An aspartate in one of the target's loops stands out at this site, with serines and a threonine of the starting binder gathered around it in hydrogen bonds. The target is a putative integron gene cassette protein from Lysobacter antibioticus, possibly a single domain of it, and the binder is a 70-residue minibinder.

Target sequence: MLMLPATVLTLLQVTDAEDAYQAIVDDEFVDEGQPCVFWVDWREDEQDIVLYVESILRTGSLHSEVVECGSELGYEMYISLFDRREQVPLVGDVADRHHALVTLNRILHPEHEIRWCVDSDGSDTLAFVVLPNSAWMEAEEQFPDAVRRRFGKIYGRPNLFTDSPSAIRASLNLSNGP

Starting binder: GIEYSPRTMLFIEDLINSPNPEYYIRFIKRARPSSEIGRMMKEASLELSEEEFLRYAREEYERYLRQKAQ

In silico complex, binder last:
Amino acid sequence: MLMLPATVLTLLQVTDAEDAYQAIVDDEFVDEGQPCVFWVDWREDEQDIVLYVESILRTGSLHSEVVECGSELGYEMYISLFDRREQVPLVGDVADRHHALVTLNRILHPEHEIRWCVDSDGSDTLAFVVLPNSAWMEAEEQFPDAVRRRFGKIYGRPNLFTDSPSAIRASLNLSNGP
Amino acid sequence: GIEYSPRTMLFIEDLINSPNPEYYIRFIKRARPSSEIGRMMKEASLELSEEEFLRYAREEYERYLRQKAQ
Repeated sequence: MLMLPATVLTLLQVTDAEDAYQAIVDDEFVDEGQPCVFWVDWREDEQDIVLYVESILRTGSLHSEVVECGSELGYEMYISLFDRREQVPLVGDVADRHHALVTLNRILHPEHEIRWCVDSDGSDTLAFVVLPNSAWMEAEEQFPDAVRRRFGKIYGRPNLFTDSPSAIRASLNLSNGP
Repeated sequence: GIEYSPRTMLFIEDLINSPNPEYYIRFIKRARPSSEIGRMMKEASLELSEEEFLRYAREEYERYLRQKAQ
């Protein structure tokens, strides 16, 4: 009994990138549905990213903590979900937004996965969707080409905030234009 | 001075060096950026011809490089 969120269904069915972008923006206004999109700004606090994901998933347990210590940065950050705990490999700059997303995917595995909304590109703020893996499997089964086109998987590399747009698209096998 | 978001500047760098600038201009026109430079680029992309916009983008990128070199 797997139902795709309205925003995801729209993204998988539209052909025009402008309509895709509008669907991403409109996710916060989905009536009686649950939002599945969150935005990460280039200045985002990594702990806020964890809060955005928990606000969607409502696990009651997903959280982060920052521990002051003697490291080079003076602190370490951890993400916890039930009895799981993962350290975010912070470097102290904009790359850390991506490092938090990778760490979130590691701790959410195998129940959920975050993917990048490719159509949110062109901005200093990027959009992401988090779904149960069963929902991703259903989407891939019904709309395999659209899933590949609309949603980028998040790996350790490329870094979505520090690698060039062309390098990111080449690495993810996305089109670079008409 | 203008605050330069790193991701926007990476996007501009790719744009001005691309043999297919229309691809990047399409993204700039539709985006809803949070930074001043991002909003300026969007406004310029909607107001200027492609040739004029590319000149503007190159000038802004060169200004950015000079600011960083200080």

That aspartate is target D124. All structures and binding outcomes here are computed, and none has been checked by experiment. Every substitution is in the binder, and each design is built on and compared with the best design so far.

## Design 1: D14→E and Y23→V

Predicted affinity increases over the starting binder. In helix 1, D14 hydrogen bonds to target S166. The longer E14 keeps that hold, adds a bond to S164 and rests against P165. In helix 2, V23 gives up the tyrosine's contacts with target R169 and N176 but stays against G177 and P178. The glutamate's reach is a plausible source of the gain, though neither substitution is tested alone. Both carry forward.

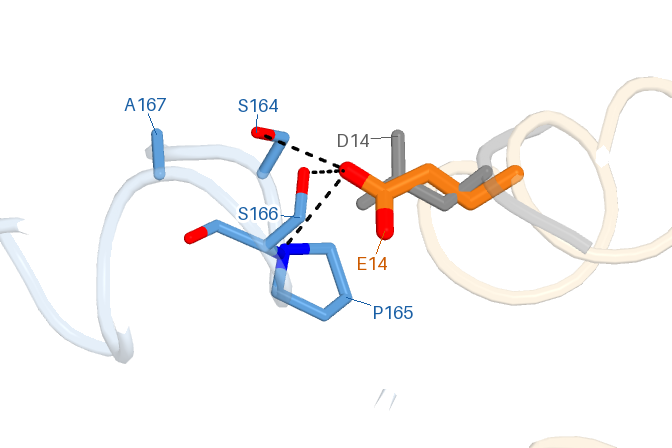
D14→E beside target S164, P165 and S166, with the old side chain gray, the new one orange and target residues blue. Dashes in these pictures mark polar contacts in a single prediction; the text counts only contacts that most of the models share.

## Design 2: S35→I

With S35→I, the binder is predicted to grip the target far worse. Loop residue S35 bonds to target D124 through both backbone and side chain. Isoleucine has no hydroxyl, makes neither bond and leans on target W42 instead. Binder S5 and T8 also lose D124, suggesting that these polar contacts support one another. S35 stays.

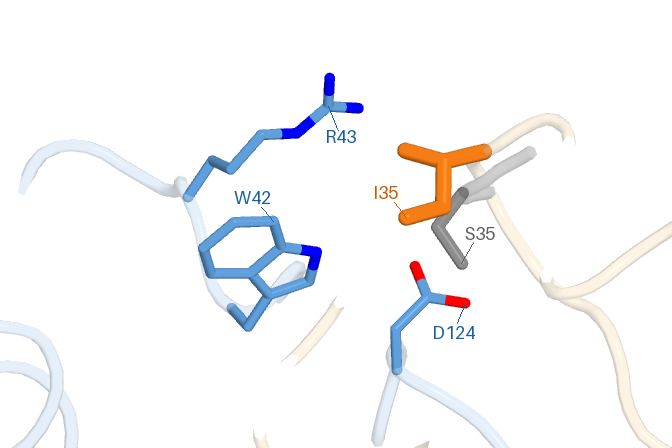
S35→I with target W42, R43 and D124.

## Design 3: E3→A

Modelled engagement of the target wanes with E3→A. In the N-terminal loop, E3 lies against target W42 and forms a salt bridge with R43. Alanine, short and uncharged, keeps no lasting contact, and binder S5 loses its bond to D124. The acid probably helps pin this end of the chain, and it is retained.

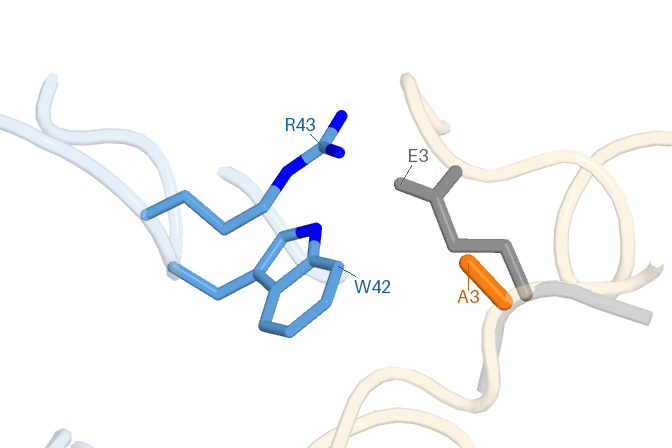
E3→A with target W42 and R43.

## Design 4: T8→H and P33→K

For the binder carrying T8→H and P33→K, predicted association is less favorable than for the best design so far. In helix 1, H8 merely touches target D124, where threonine made a hydrogen bond. In the loop after helix 2, P33 only grazes the target, while K33 makes backbone bonds to Y21 and S123 and meets W39 and T125. Binder S34, however, loses its bond to target D41. The lost bonds may outweigh the new contacts, and neither substitution is kept.

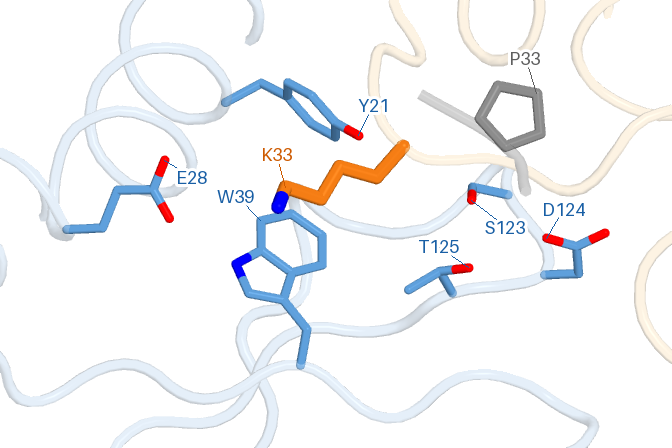
P33→K with target Y21, W39, S123 and T125.

## Design 5: F27→Y and S35→N

Together, F27→Y and S35→N greatly weaken predicted binding. In helix 2, Y27 remains against target D121 and adds hydrogen bonds to R169 and the P178 backbone. N35 still bonds to target D124 through its side chain, but the backbone bond is gone, as is the bond from binder T8. The resemblance to S35→I points toward position 35, although the tyrosine may share the blame. Both are dropped.

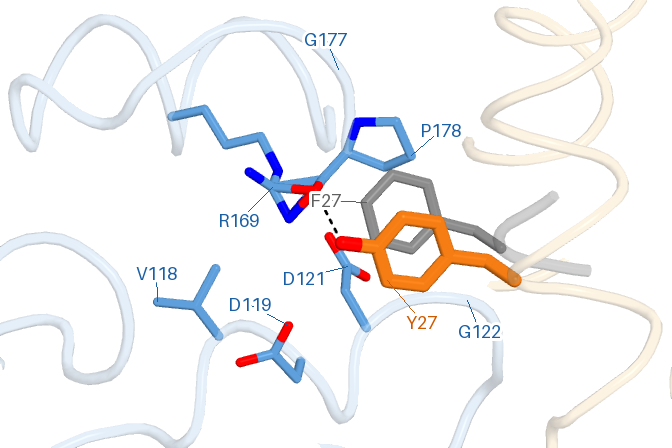
F27→Y with target D121, G122, R169 and P178.

## Design 6: V23→E

The V23→E variant comes out as a roughly equivalent binder in the prediction. Valine touches target G177 and P178, while glutamate touches only P178 and finds no partner for its charge. This contact with the target's C-terminal tail seems tolerant of quite different chemistry. V23 remains.

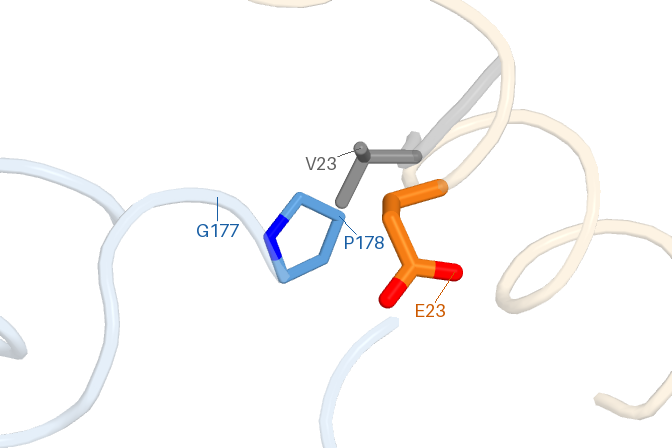
V23→E with target G177 and P178.

## Design 7: E3→D and F27→R

With E3→D and F27→R, predicted affinity increases greatly. D3 preserves the glutamate's contacts with target W42 and R43. Where F27 simply lay against target D121, R27 forms a salt bridge with it, and also hydrogen bonds to N176 and the G177 backbone. Neighboring binder R26 gains salt bridges to target D16 and E18.

Positive charge suits this acidic patch, apparently enough to offset the nearness of target R169. The changed contacts point to the arginine, though the pairing prevents assigning credit. Both substitutions carry forward.

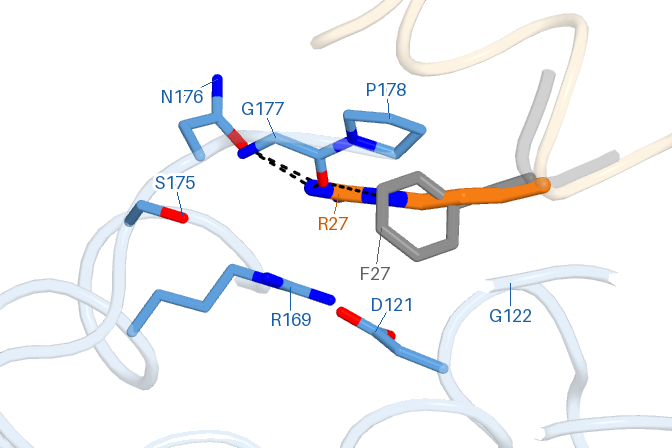
F27→R with target D121, R169, N176 and G177.

## Design 8: F11→M

With F11→M, the binder is expected to grip the target better. In helix 1, F11 touches target G122 and P165, and M11 keeps only G122. Meanwhile binder R27 gains contact with target G122 and P178, and V23 with N176. The flexible methionine may leave helix 2 more room to settle, since its own contacts do not explain the gain. M11 carries forward.

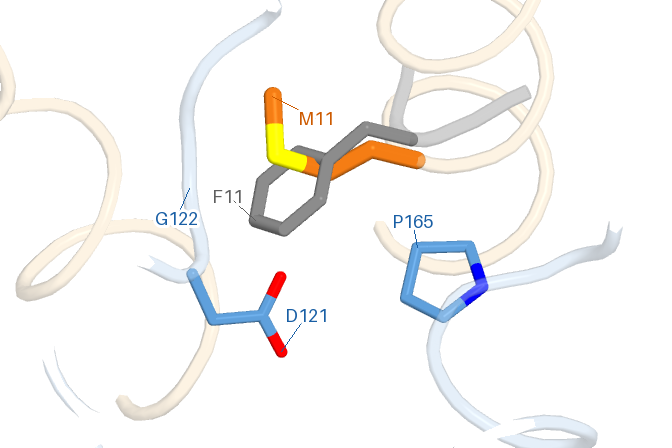
F11→M with target D121, G122 and P165.

## Design 9: A31→Y and R32→P

Predicted engagement falls sharply with A31→Y and R32→P. Just after helix 2, A31 hardly reaches the target, whereas Y31 lies against Y21 and bonds to the backbones of D119 and D121. P32 still touches target Y21 but loses the arginine's backbone bond to it and the contact with V25. Proline lacks an amide hydrogen and restricts the loop, which may explain the loss, though the bulky tyrosine could also contribute. Neither is kept.

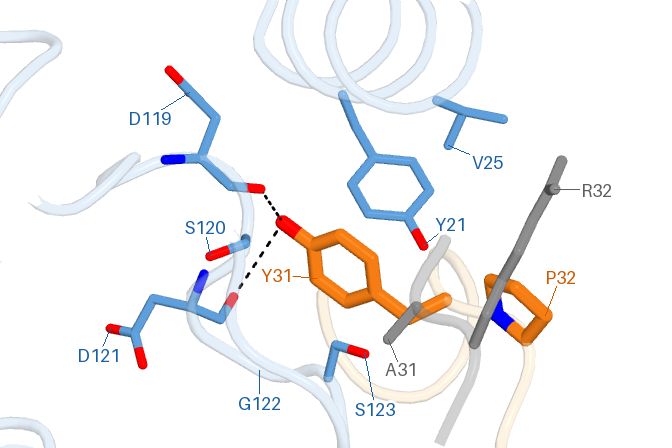
A31→Y and R32→P with target Y21, V25, D119 and D121.

## Design 10: E14→L

For the binder carrying E14→L, computed association is strongly disfavored. E14 hydrogen bonds to target S164 and S166, including the S166 backbone, and a leucine side chain can make no such bonds. The variant cannot be placed reliably on the target, so its contacts are unknown. The carboxylate appears to be an important anchor, and E14 stays.

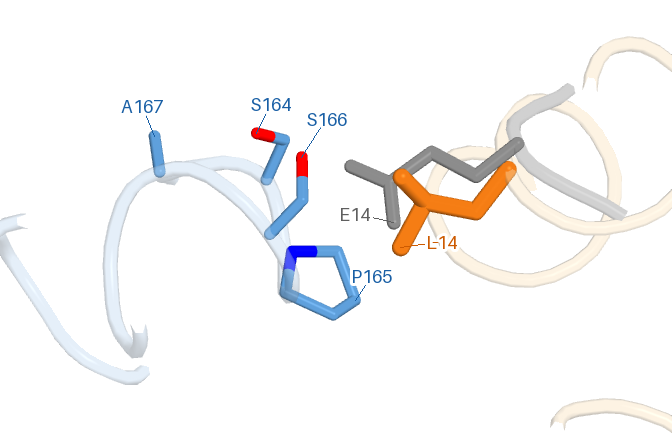
E14→L, with the variant laid onto the earlier design's pose beside target S164, P165 and S166.

## Design 11: L10→H and V23→Y

Combining L10→H and V23→Y weakens predicted binding. In helix 1, H10 keeps the leucine's contacts with target D163 and S164, adds P165 and bonds to the T162 backbone. The restored Y23 touches target G177 and P178 but leaves N176. Elsewhere, binder R7, Y24 and R26 lose polar links to target S123, N176 and D16, respectively. These indirect losses may outweigh the local gains, but cannot be traced to either substitution. Both are dropped.

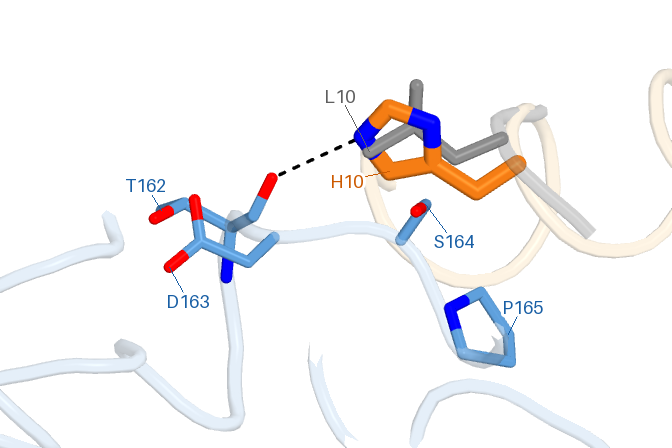
L10→H with target T162, D163, S164 and P165.

## Design 12: E14→Y

The E14→Y variant is predicted to be a severely impaired binder. Tyrosine keeps a hydrogen bond to target S166, but loses the glutamate's bonds to S164 and the S166 backbone. Binder S5 and T8 also stop bonding to target D124. Taken with the leucine result, this suggests that the site needs a carboxylate, for which a hydroxyl on a bulky ring is a poor replacement. E14 is retained.

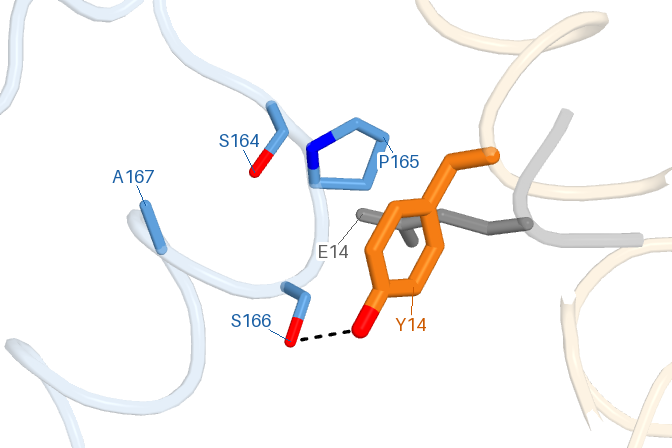
E14→Y with target S164, P165 and S166.

## Design 13: R27→A

Predicted affinity decreases with R27→A. Alanine touches only target P178, losing the salt bridge to D121 and the hydrogen bonds to N176 and G177. Binder V23 and Y24 also let go of N176. This isolated change supports a real contribution from the arginine in the model, probably by linking the target's acidic loop to its tail. R27 stays.

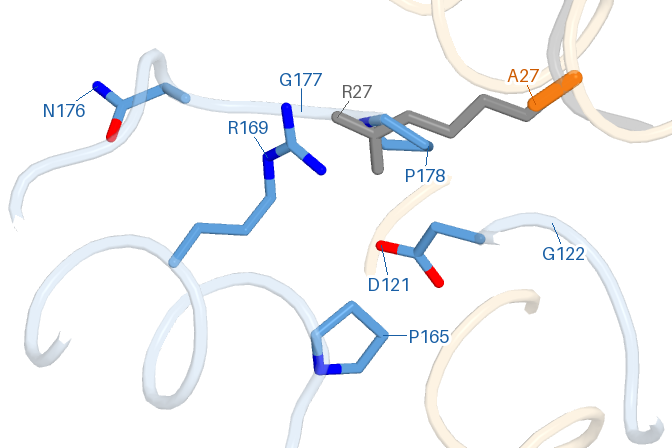
R27→A with target D121, N176, G177 and P178.

## Design 14: R30→E

With R30→E, the modelled grip on the target is far worse. In helix 2, R30 forms a salt bridge with target E18, bonds to the D119 backbone and rests against Y21. E30 only touches A17 and E18. Losing the polar links while placing a negative charge among the target's acids is the likely cost. R30 remains.

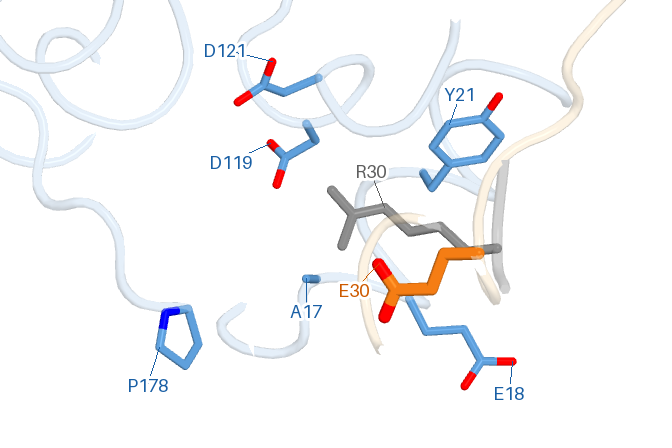
R30→E with target A17, E18, Y21 and D119.

## Design 15: S5→A and R30→Y

Computed engagement wanes for the variant with S5→A and R30→Y. In the N-terminal loop, A5 keeps target W42 but loses D124, and binder T8 loses its bond there too. Y30 lies against target A17, E18 and Y21, without the arginine's salt bridge or its bond to D119. Retaining Y21 may be why the drop is milder than with E30, though the second substitution clouds the comparison. Neither is kept.

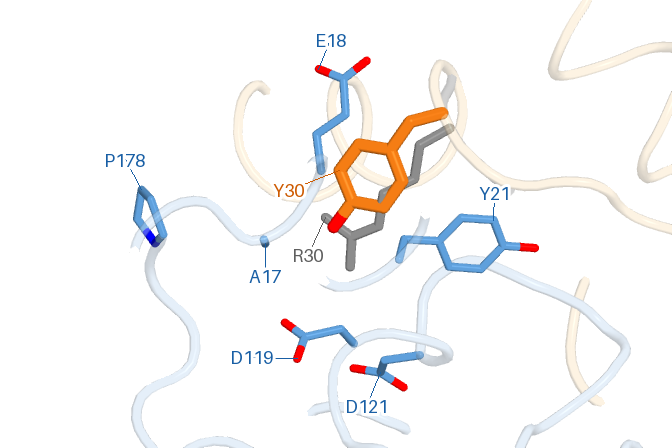
R30→Y with target A17, E18, Y21 and D119.

## Design 16: L10→I and R30→M

For the binder carrying L10→I and R30→M, predicted association is far less favorable. I10 keeps target S164 but loses D163. M30 touches target A17 and E18 with no polar links and no contact with Y21, and binder R26 also loses its salt bridge to E18. Methionine is neutral, so a missing arginine may be costly even without charge repulsion, although the branched isoleucine could share responsibility. Both are dropped.

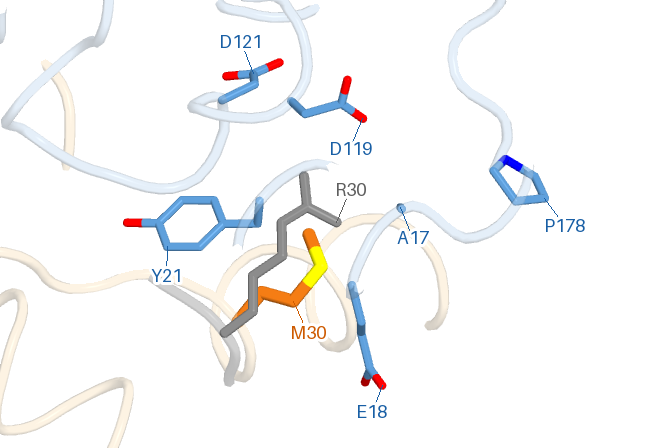
R30→M with target A17, E18, Y21 and D119.

## Design 17: P33→V and G38→S

The pair P33→V and G38→S greatly weakens predicted binding. V33, like the proline, only brushes the target. In helix 3, G38 is scarcely in contact with target D124, and S38 adds a hydrogen bond to it. Farther away, binder R26 loses its salt bridges to target D16 and E18. A changed loop shape might shift helix 2, but the local contacts do not account for so large a drop. Neither substitution is kept.

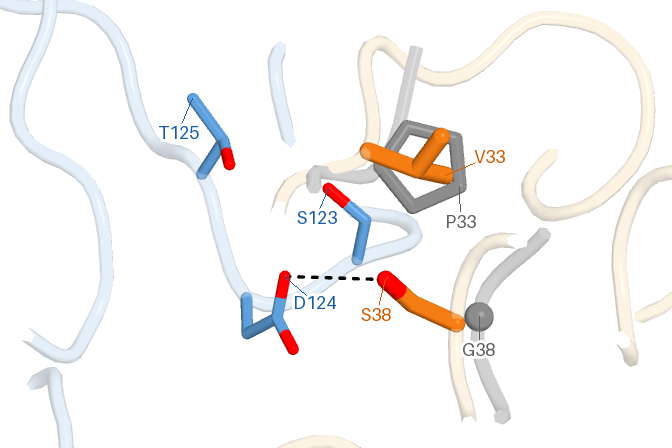
P33→V and G38→S with target S123, D124 and T125.

## What this target wants from a binder

The best design overall is design 8, which carries E3→D, F11→M, D14→E, Y23→V and F27→R. Its modelled interface is confident, and it is predicted to bind far better than the starting binder.

Final binder: GIDYSPRTMLMIEELINSPNPEVYIRRIKRARPSSEIGRMMKEASLELSEEEFLRYAREEYERYLRQKAQ

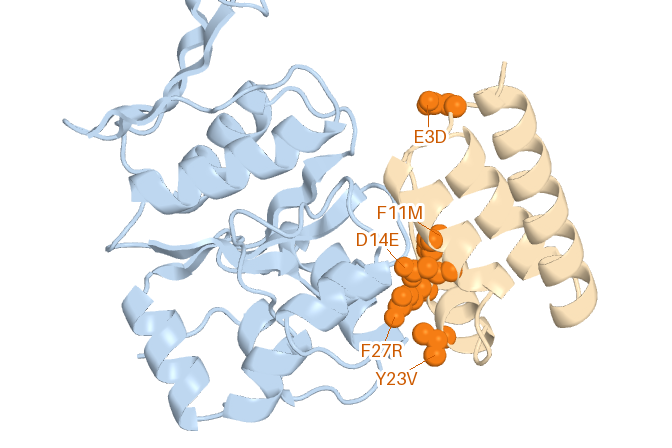
The whole final complex, with the target pale blue, the binder pale orange and side chains that differ from the start as orange spheres.

The predictions favor small hydroxyl side chains around target D124, supplied by binder S5, T8, S34 and S35. They favor an acid at binder position 3 for target R43, and glutamate at 14 for target S164 and S166. Along helix 2, they favor arginine at 27 for target D121 and the tail, and at 30 for target E18 and the D119 backbone. Methionine is preferred to phenylalanine at 11, while position 23 accepts valine or glutamate about equally. Binder R7 and R26 also form salt bridges with target acids, but neither is tested by substitution.

The predictions argue against leucine or tyrosine at 14, a larger residue at 35, alanine at 3 or 27, and an acid at 30. Changes at binder positions 10 and 31 to 33 also fare poorly, though only in paired substitutions. Several designs gain a local hydrogen bond and still lose ground, so a new contact appears worthwhile only if the existing polar network survives it.